# Mutating a nanobody against ribonuclease VapC

A phenylalanine on a helix of ribonuclease VapC lay at the heart of this binding site, with leucines and prolines nearby and aspartates around the edge. The binder was a nanobody, with three binding loops (CDR1 to CDR3) on a supporting framework.

Target sequence: MILIETDVVSELMRPLPAPAVLDWFGRQDDAGLHLSAVGEAELRRGALIFPAGRRRDRLIAEINALVWDDFGHRVLPFDSAAAREFAAIFADRRAAGRAISFPDCQIAAIARCHGAAIATRNGRDFEGCGIKIVDPWIPR

Starting nanobody: QLQLVESGGGLVQAGGSMRLSCAASGSFQTNISGWHRQAPGKQRELVAAIADDESYYDDSVKGRFTISRDNTKNTVYLQMNSLKVEDTAVYYCARFERGPFPRRYWGQGTQVTVSS

This is the structural model for those sequences.
């Protein structure tokens, strides 16, 4: 089970993704790829801050298709089980003097709750959260 | 259902040339087409990819391999020149269905064997 971050999603939506990311994606099973509800919120917020127009409308439609048609039930919620993991991660990071942002802590909590790895270019933000990190931009 | 059929593989001497073809059955548009290979005991690796106006080649094949496509025949090609023993692998065609998030389709593979 792999939770893909919005940087990976955005790269895969490009006309020609980075070769390392495309190679990594080619090796994955679709059933194993998940998006967090926090990631969905980030994608949707990013589209809604664009000026009204055809580009914004097209991006909203693409995000709807991605979320509803491509991922569907593989969008993981921030639920009560994830909230428990969130509290533990946040407290541990604060005690270590290495603060984590609320959105990153929510994403880490969802991943840890499901025993999922996180796929991201920016894995540094998730170090020490008790989760496996995969960077699709690093060649095998 | 989309089916991808690779052809053109076989045995070739080092320094030789070979052309692989990947025909798609059914009607759909692809954003990205690519060729991957898997050598014995190794993981599958991307060799070449083509999108609308861009192409990519792995460094190990750059200058020797050329990916191209013919949209009228719904076919993608891999021209392989100056073949090396290290190019011996099963070659897989990949197609990514047009849409906001790519859906992946694979062919069954064709063997390429380069003898010294």
């Amino acid at each position: 089970m792999i939770l893909i971050e919005t940087d990976v999603v955005s790269e895969l939506m490009r006309p020609l993704p980075a070769p390392a990311v495309l190679d990594w994606f080619g090796r994955q099973d679709d059933a194993g790829l998940h998006l967090s509800a926090v990631g969905e919120a980030e994608l949707r917020r990013g589209a809604l801050i664009f000026p009204a127009g055809r580009r914004r409308d097209r991006l909203i439609a693409e995000i709807n298709a991605l979320v509803w048609d491509d991922f569907g039930h593989r969008v993981l919620p921030f639920d009560s089980a994830a909230a428990r993991e969130f509290a533990a991660i946040f407290a541990d990071r604060r005690a270590a003097g290495r603060a984590i942002s609320f959105p990153d802590c929510q994403i880490a909590a969802i991943a840890r709750c499901h025993g999922a790895a996180i796929a991201t270019r920016n894995g540094r933000d998730f170090e020490g959260c008790g989760i496996k990190i995969v960077d699709p931009w690093i060649p095998r | 259902q989309l089916q991808l059929v690779e052809s053109g593989g076989g045995l070739v001497q080092a320094g030789g040339s070979m052309r692989l073809s990947c025909a798609a059955s059914g009607s759909f548009q692809t954003n990205i087409s690519g060729w991957h290979r898997q050598a014995p005991g190794k993981q599958r690796e991307l060799v070449a990819a083509i999108a609308d106006d861009e192409s990519y080649y792995d460094d190990s094949v750059k200058g020797r391999f050329t990916i191209s496509r013919d949209n009228t025949k719904n076919t993608v090609y891999l021209q392989m020149n100056s073949l090396k023993v290290e190019d011996t692998a099963v070659y897989y065609c990949a197609r990514f269905e047009r849409g906001p998030f790519p859906r992946r389709y694979w062919g069954q593979g064709t063997q390429v064997t380069v003898s010294s």

Every structure and binding effect here was computed, and none was observed in an experiment. Residues are numbered sequentially along each chain rather than by an antibody scheme, and all mutations were in the nanobody.

At the start, that phenylalanine, target Phe25, touched the nanobody's Phe96, Phe101, Pro102 and Arg104, all in CDR3.

## 1. Tyr56 to Phe and Phe101 to Ile

Computed binding went down from the starting design with Tyr56 to Phe and Phe101 to Ile. Tyr56 in CDR2 had rested on target Pro19, while Phe101 had lain among target Leu12, Phe25, Leu66, Asp70 and Phe71. Isoleucine may have filled that largely hydrophobic patch poorly, but the mutant could not be placed reliably, and neither mutation was tested alone.

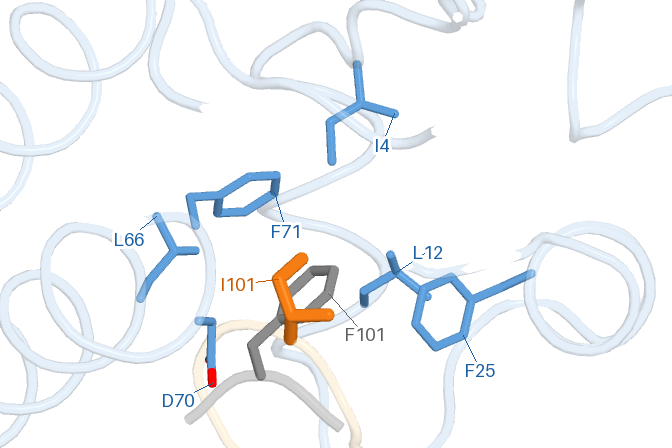
Phe101 to Ile is shown with the old side chain gray, the new one orange, and target residues, including Leu12, Phe25 and Phe71, blue. Dashes in these pictures mark polar contacts in a single prediction; some don't hold up in repeat predictions, and the text doesn't count them.

## 2. Ile32 to Leu and Arg104 to Gly

Changing Ile32 to Leu and Arg104 to Gly sent computed binding down. Ile32 in CDR1 had touched target Leu16, Pro17 and Leu22. Arg104 had hydrogen-bonded to the backbone of target Phe25 and Gln28 and formed a salt bridge with target Asp30. No dependable complex emerged, but glycine has no side chain to make those bonds, a plausible cause.

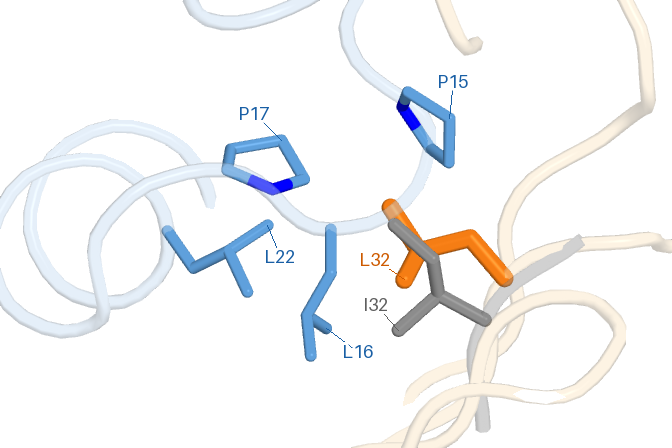
Ile32 to Leu is shown beside target Pro15, Leu16, Pro17 and Leu22.

## 3. Ser55 to Met and Arg104 to Gly

With Ser55 to Met and Arg104 to Gly, computed binding again went down. Ser55 in CDR2 had made no consistent contact, and the mutant's placement was uncertain. Two declines sharing Arg104 to Gly suggested that the arginine mattered, without isolating it.

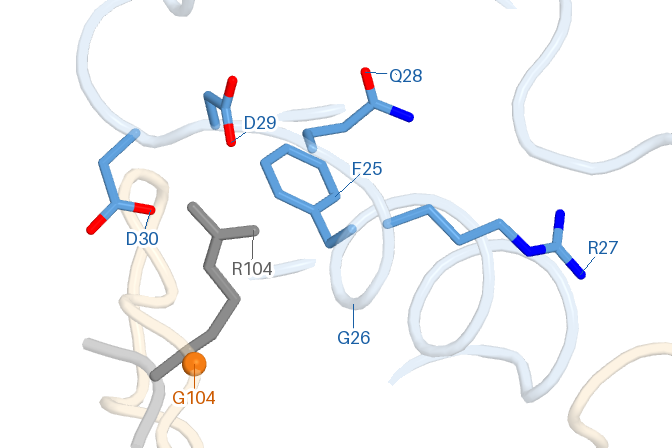
Arg104 to Gly is shown against the target stretch from Phe25 to Asp30.

## 4. Phe96 to Ser and Pro100 to Leu

Phe96 to Ser with Pro100 to Leu brought computed binding down. Phe96 had covered target Leu22 and Phe25, and Pro100 had met target Glu62 and Ala65. Losing an aromatic surface or proline's rigidity could each have hurt, but the modelled complex was too uncertain to tell.

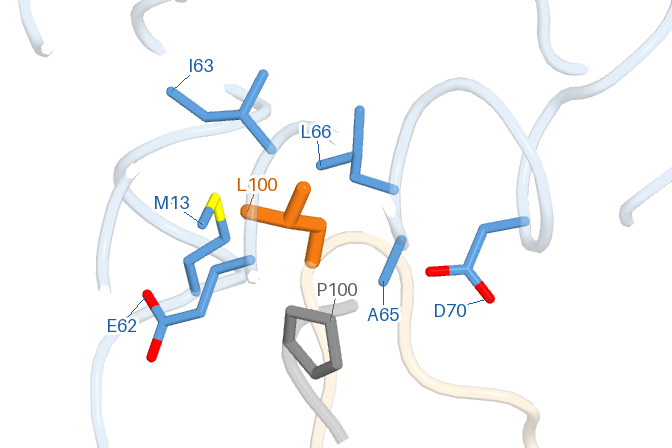
Pro100 to Leu is shown near target Glu62, Ala65 and Leu66, with the mutant laid onto the earlier design's pose.

## 5. Ser55 to Met and Phe101 to Trp

After Ser55 to Met and Phe101 to Trp, computed binding stayed about level. Met55 grazed target Leu16. Trp101 kept the phenylalanine's partners and added target Ile4 and Val9, so the patch apparently had room for a larger ring, though the pair brought no net gain. The starting design remained the running best.

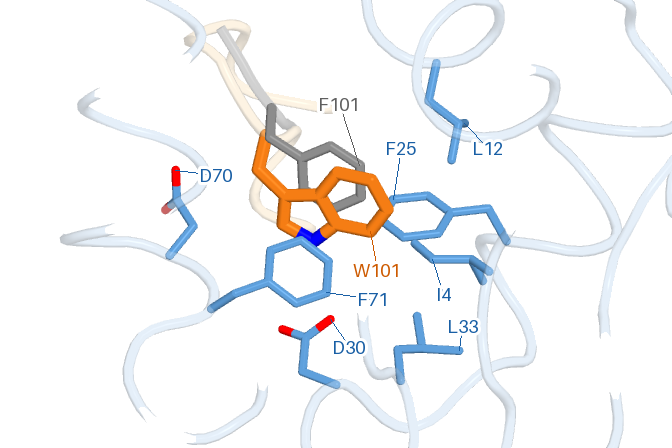
Phe101 to Trp is shown among target Ile4, Leu12, Phe25, Asp70 and Phe71.

## 6. Ile32 to Val and Pro100 to Asn

Ile32 to Val and Pro100 to Asn moved computed binding up. The shorter Val32 only brushed target Pro15, Leu16, Pro17 and Leu22, while Asn100 kept the contact with target Ala65 but not Glu62. These lighter contacts did not explain the gain, although removing proline might have let CDR3 settle differently. Both mutations entered the running best.

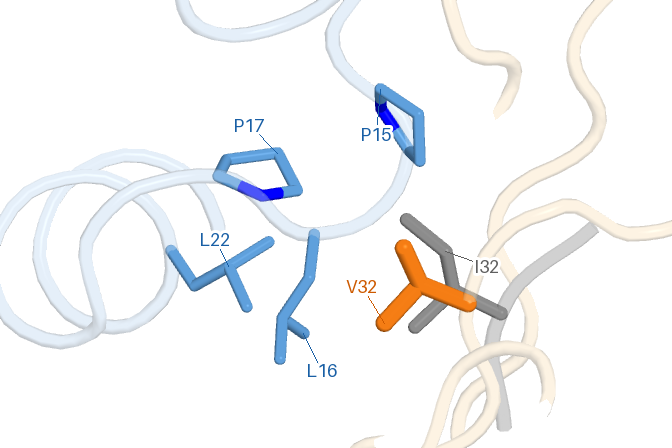
Ile32 to Val is shown next to target Pro15, Leu16, Pro17 and Leu22.

## 7. Phe101 to Ser and Pro102 to Phe

With Phe101 to Ser and Pro102 to Phe, computed binding went up sharply. In the running best, Phe101 had contacted target Ile4, Val9, Leu12, Phe25, Leu66 and Phe71, while Pro102 had reached only Leu12. Now Phe102 took over that hydrophobic cluster. Ser101 hydrogen-bonded to the backbone of target Leu12 through both its own backbone and its side chain.

Position 101 gave up a backbone hydrogen bond to target Asp70, but Asn100 gained a bond to that aspartate, and framework Arg44 gained a backbone bond to target Arg27. Shifting the ring by one position probably preserved its burial while allowing better hydrogen bonding. The pair was carried forward in the new running best.

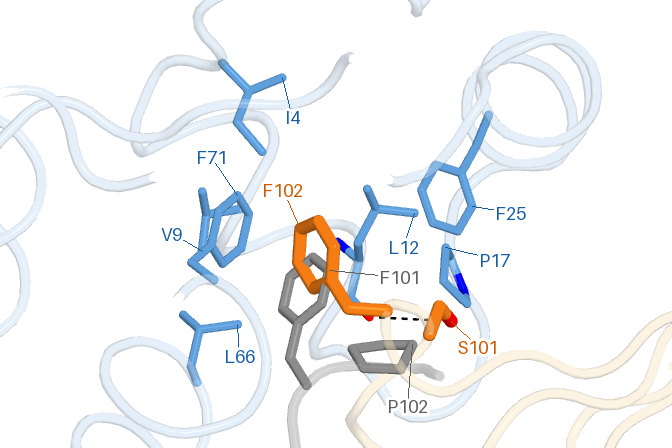
Phe101 to Ser and Pro102 to Phe are shown among target Ile4, Val9, Leu12, Phe25 and Phe71, with the old binder laid onto the new pose.

## 8. Arg98 to Val and Arg104 to Phe

Arg98 to Val with Arg104 to Phe drove computed binding far down. In CDR3, Arg98 had skimmed target Pro15, whereas Val98 met target Met13. Phe104 lay against target Phe25 and Gly26 but lacked arginine's hydrogen bonds and its salt bridge to target Asp30. Hydrophobic contact seemed a poor substitute at this polar edge, though the nanobody's Arg44, Asn100 and Ser101 also lost hydrogen bonds.

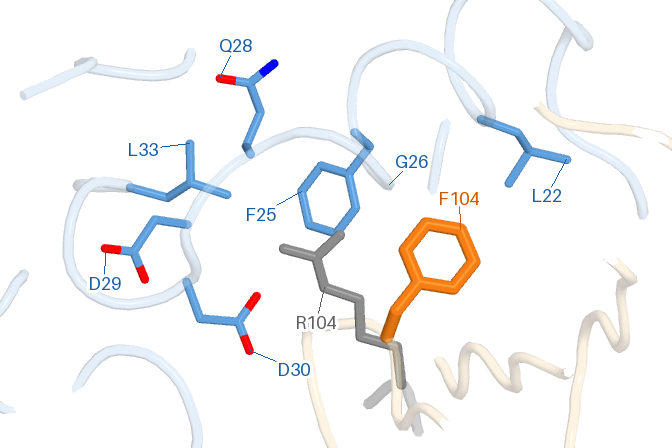
Arg104 to Phe is shown beside target Phe25, Gly26, Gln28 and Asp30.

## 9. Glu54 to Leu and Arg98 to Val

For Glu54 to Leu with Arg98 to Val, computed binding went down. Leu54 in CDR2 touched target Leu16 as the glutamate had, and Val98 reached target Leu12 and Pro17. However, framework Glu45 lost its salt bridge to target Arg140, and Arg44 its bond to target Arg27. These polar losses may have outweighed the added packing.

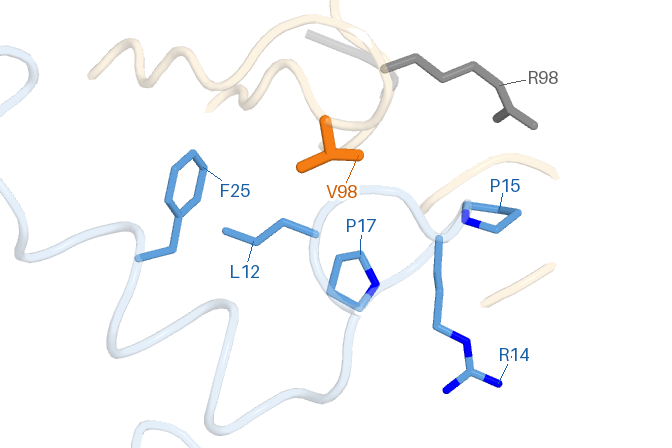
Arg98 to Val is shown near target Leu12, Pro15 and Pro17, with the old binder laid onto the new pose.

## 10. Arg98 to Val and Gly99 to Leu

Combining Arg98 to Val with Gly99 to Leu took computed binding steeply down. Val98 leaned on target Leu12. Gly99 had lightly touched target Met13, Arg14 and Pro15, and the bulkier Leu99 merely grazed target Met13 and Glu62. Asn100 lost its hydrogen bond to target Asp70, perhaps because the loop's shape relied on glycine's flexibility.

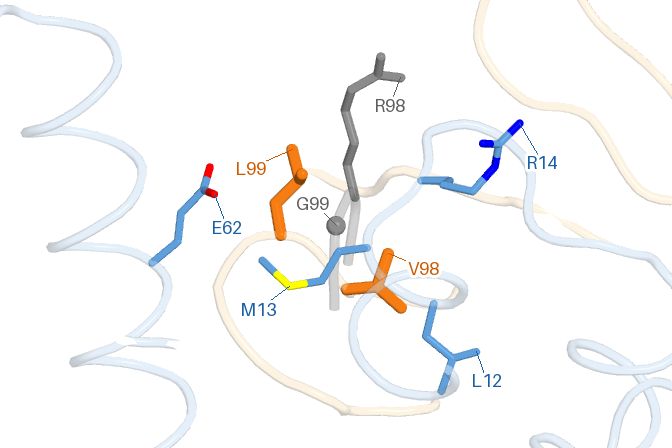
Arg98 to Val and Gly99 to Leu are shown near target Leu12, Met13, Arg14 and Glu62, with the old binder laid onto the new pose.

## 11. Ala51 to Gly and Glu54 to Leu

When Ala51 to Gly accompanied Glu54 to Leu, computed binding went down a long way. Both CDR2 residues had rested on target Leu16. Leu54 still did, but Gly51 scarcely reached it, and Arg44 lost its bond to target Arg27. Alanine's methyl group may have supplied useful packing or stiffness, though the contacts hardly explained so large a drop.

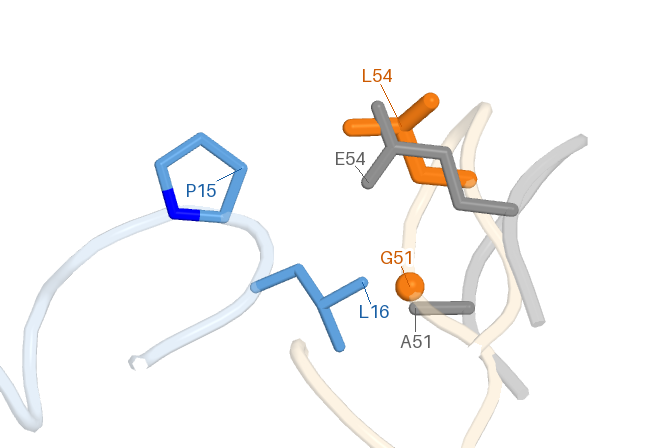
Ala51 to Gly and Glu54 to Leu are shown beside target Pro15 and Leu16.

## 12. Tyr56 to Ile and Gly99 to Asp

Tyr56 to Ile and Gly99 to Asp pushed computed binding far down. Ile56 kept the contact with target Pro19 and added target Leu16. Asp99 lost glycine's light contacts and just reached target Glu62, a like charge, while Ser101 lost its hydrogen bonds to target Leu12. As with leucine, a side chain at position 99 may have disturbed the loop.

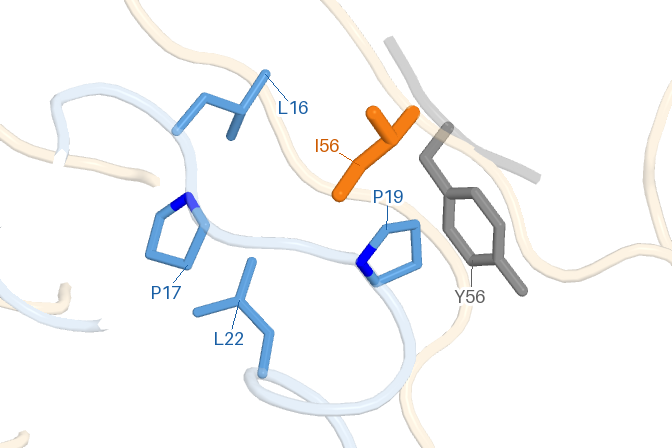
Tyr56 to Ile is shown with target Leu16, Pro17, Pro19 and Leu22.

## 13. Tyr56 to Ser and Arg98 to Gln

Following Tyr56 to Ser and Arg98 to Gln, computed binding went down. Ser56 still touched target Pro19, Gln98 found no regular partner, and Arg44's bond to target Arg27 disappeared. Aromatic rings often stack well on proline, which might have favored tyrosine, but even phenylalanine had appeared in a losing mutant, and position 56 never changed alone.

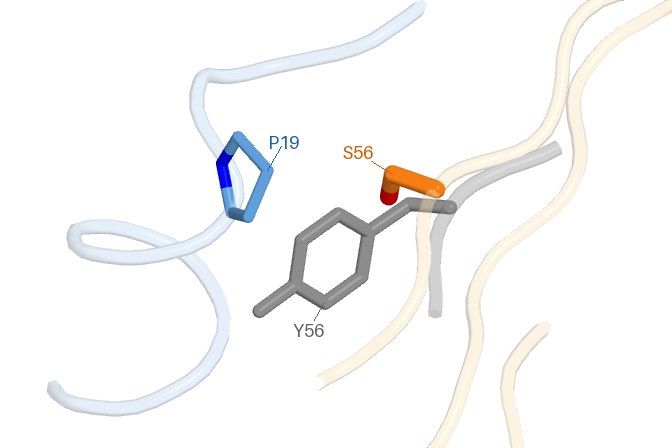
Tyr56 to Ser is shown against target Pro19.

## 14. Glu54 to Ile and Ser101 to Phe

With Glu54 to Ile and Ser101 to Phe, computed binding went down heavily. Ile54 stayed on target Leu16. Phe101 kept the bond between its backbone and that of target Leu12 and added contacts with target Pro15, Pro17 and Leu22, but serine's side-chain bond was gone. With Phe102 already in the hydrophobic cluster, a second ring seemed less useful than the hydroxyl.

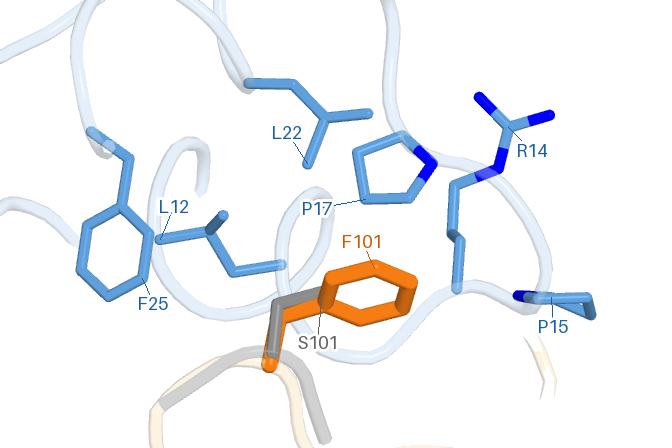
Ser101 to Phe is shown among target Leu12, Pro15, Pro17 and Leu22.

## 15. Ala51 to Val and Ser101 to Ile

Ala51 to Val together with Ser101 to Ile sent computed binding far down. Ala51 had sat against target Leu16, and Ser101 had bonded to target Leu12. The branched replacements may have crowded these spots, and isoleucine has no hydroxyl, but there was no trustworthy complex in which to check either idea.

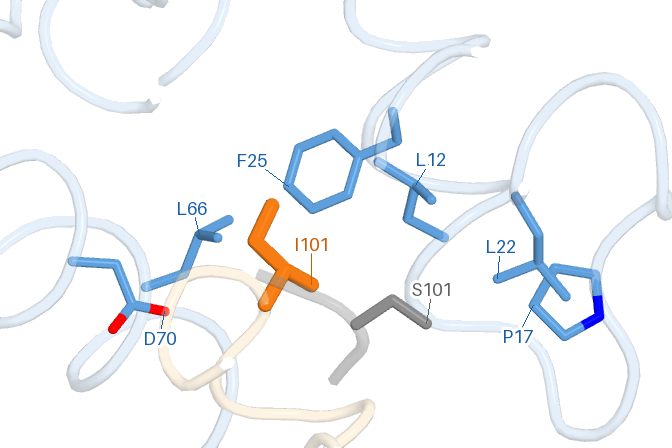
Ser101 to Ile is shown near target Leu12, Pro17, Leu22 and Phe25.

## What VapC wanted from a binder

Mutant 7 was the overall best, with computed binding far above the start. It carried Ile32 to Val, Pro100 to Asn, Phe101 to Ser and Pro102 to Phe.

Final nanobody: QLQLVESGGGLVQAGGSMRLSCAASGSFQTNVSGWHRQAPGKQRELVAAIADDESYYDDSVKGRFTISRDNTKNTVYLQMNSLKVEDTAVYYCARFERGNSFRRYWGQGTQVTVSS

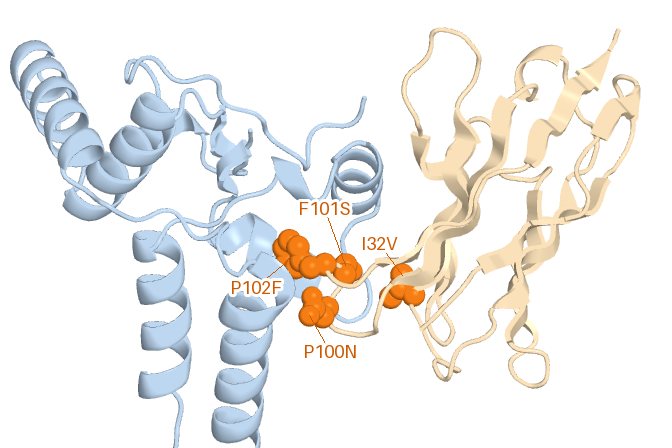
The whole final complex is shown with the target pale blue, the nanobody pale orange, and side chains that differ from the start as orange spheres.

The predictions favored a CDR3 with an aromatic anchor surrounded by polar bonds. Phe102 occupied the hydrophobic cluster around target Phe25, beside a small Ser101 bonded to the backbone of target Leu12. Asn100 and Arg103 engaged target Asp70, and Arg104 paired with target Asp30. Supporting contacts came from Phe96 on target Leu22 and Phe25, Ala51 and Glu54 on target Leu16, and Tyr56 on target Pro19. Farther out, Arg44 bonded to target Arg27, and acidic Glu45 and Asp58 paired with target Arg140.

Because mutations came in pairs, each residue's role remained an inference. Within that limit, the predictions favored keeping Ala51 and Gly99, and disfavored removing Arg104, enlarging Ser101 beside Phe102, or adding hydrophobic contact at the expense of hydrogen bonds and salt bridges.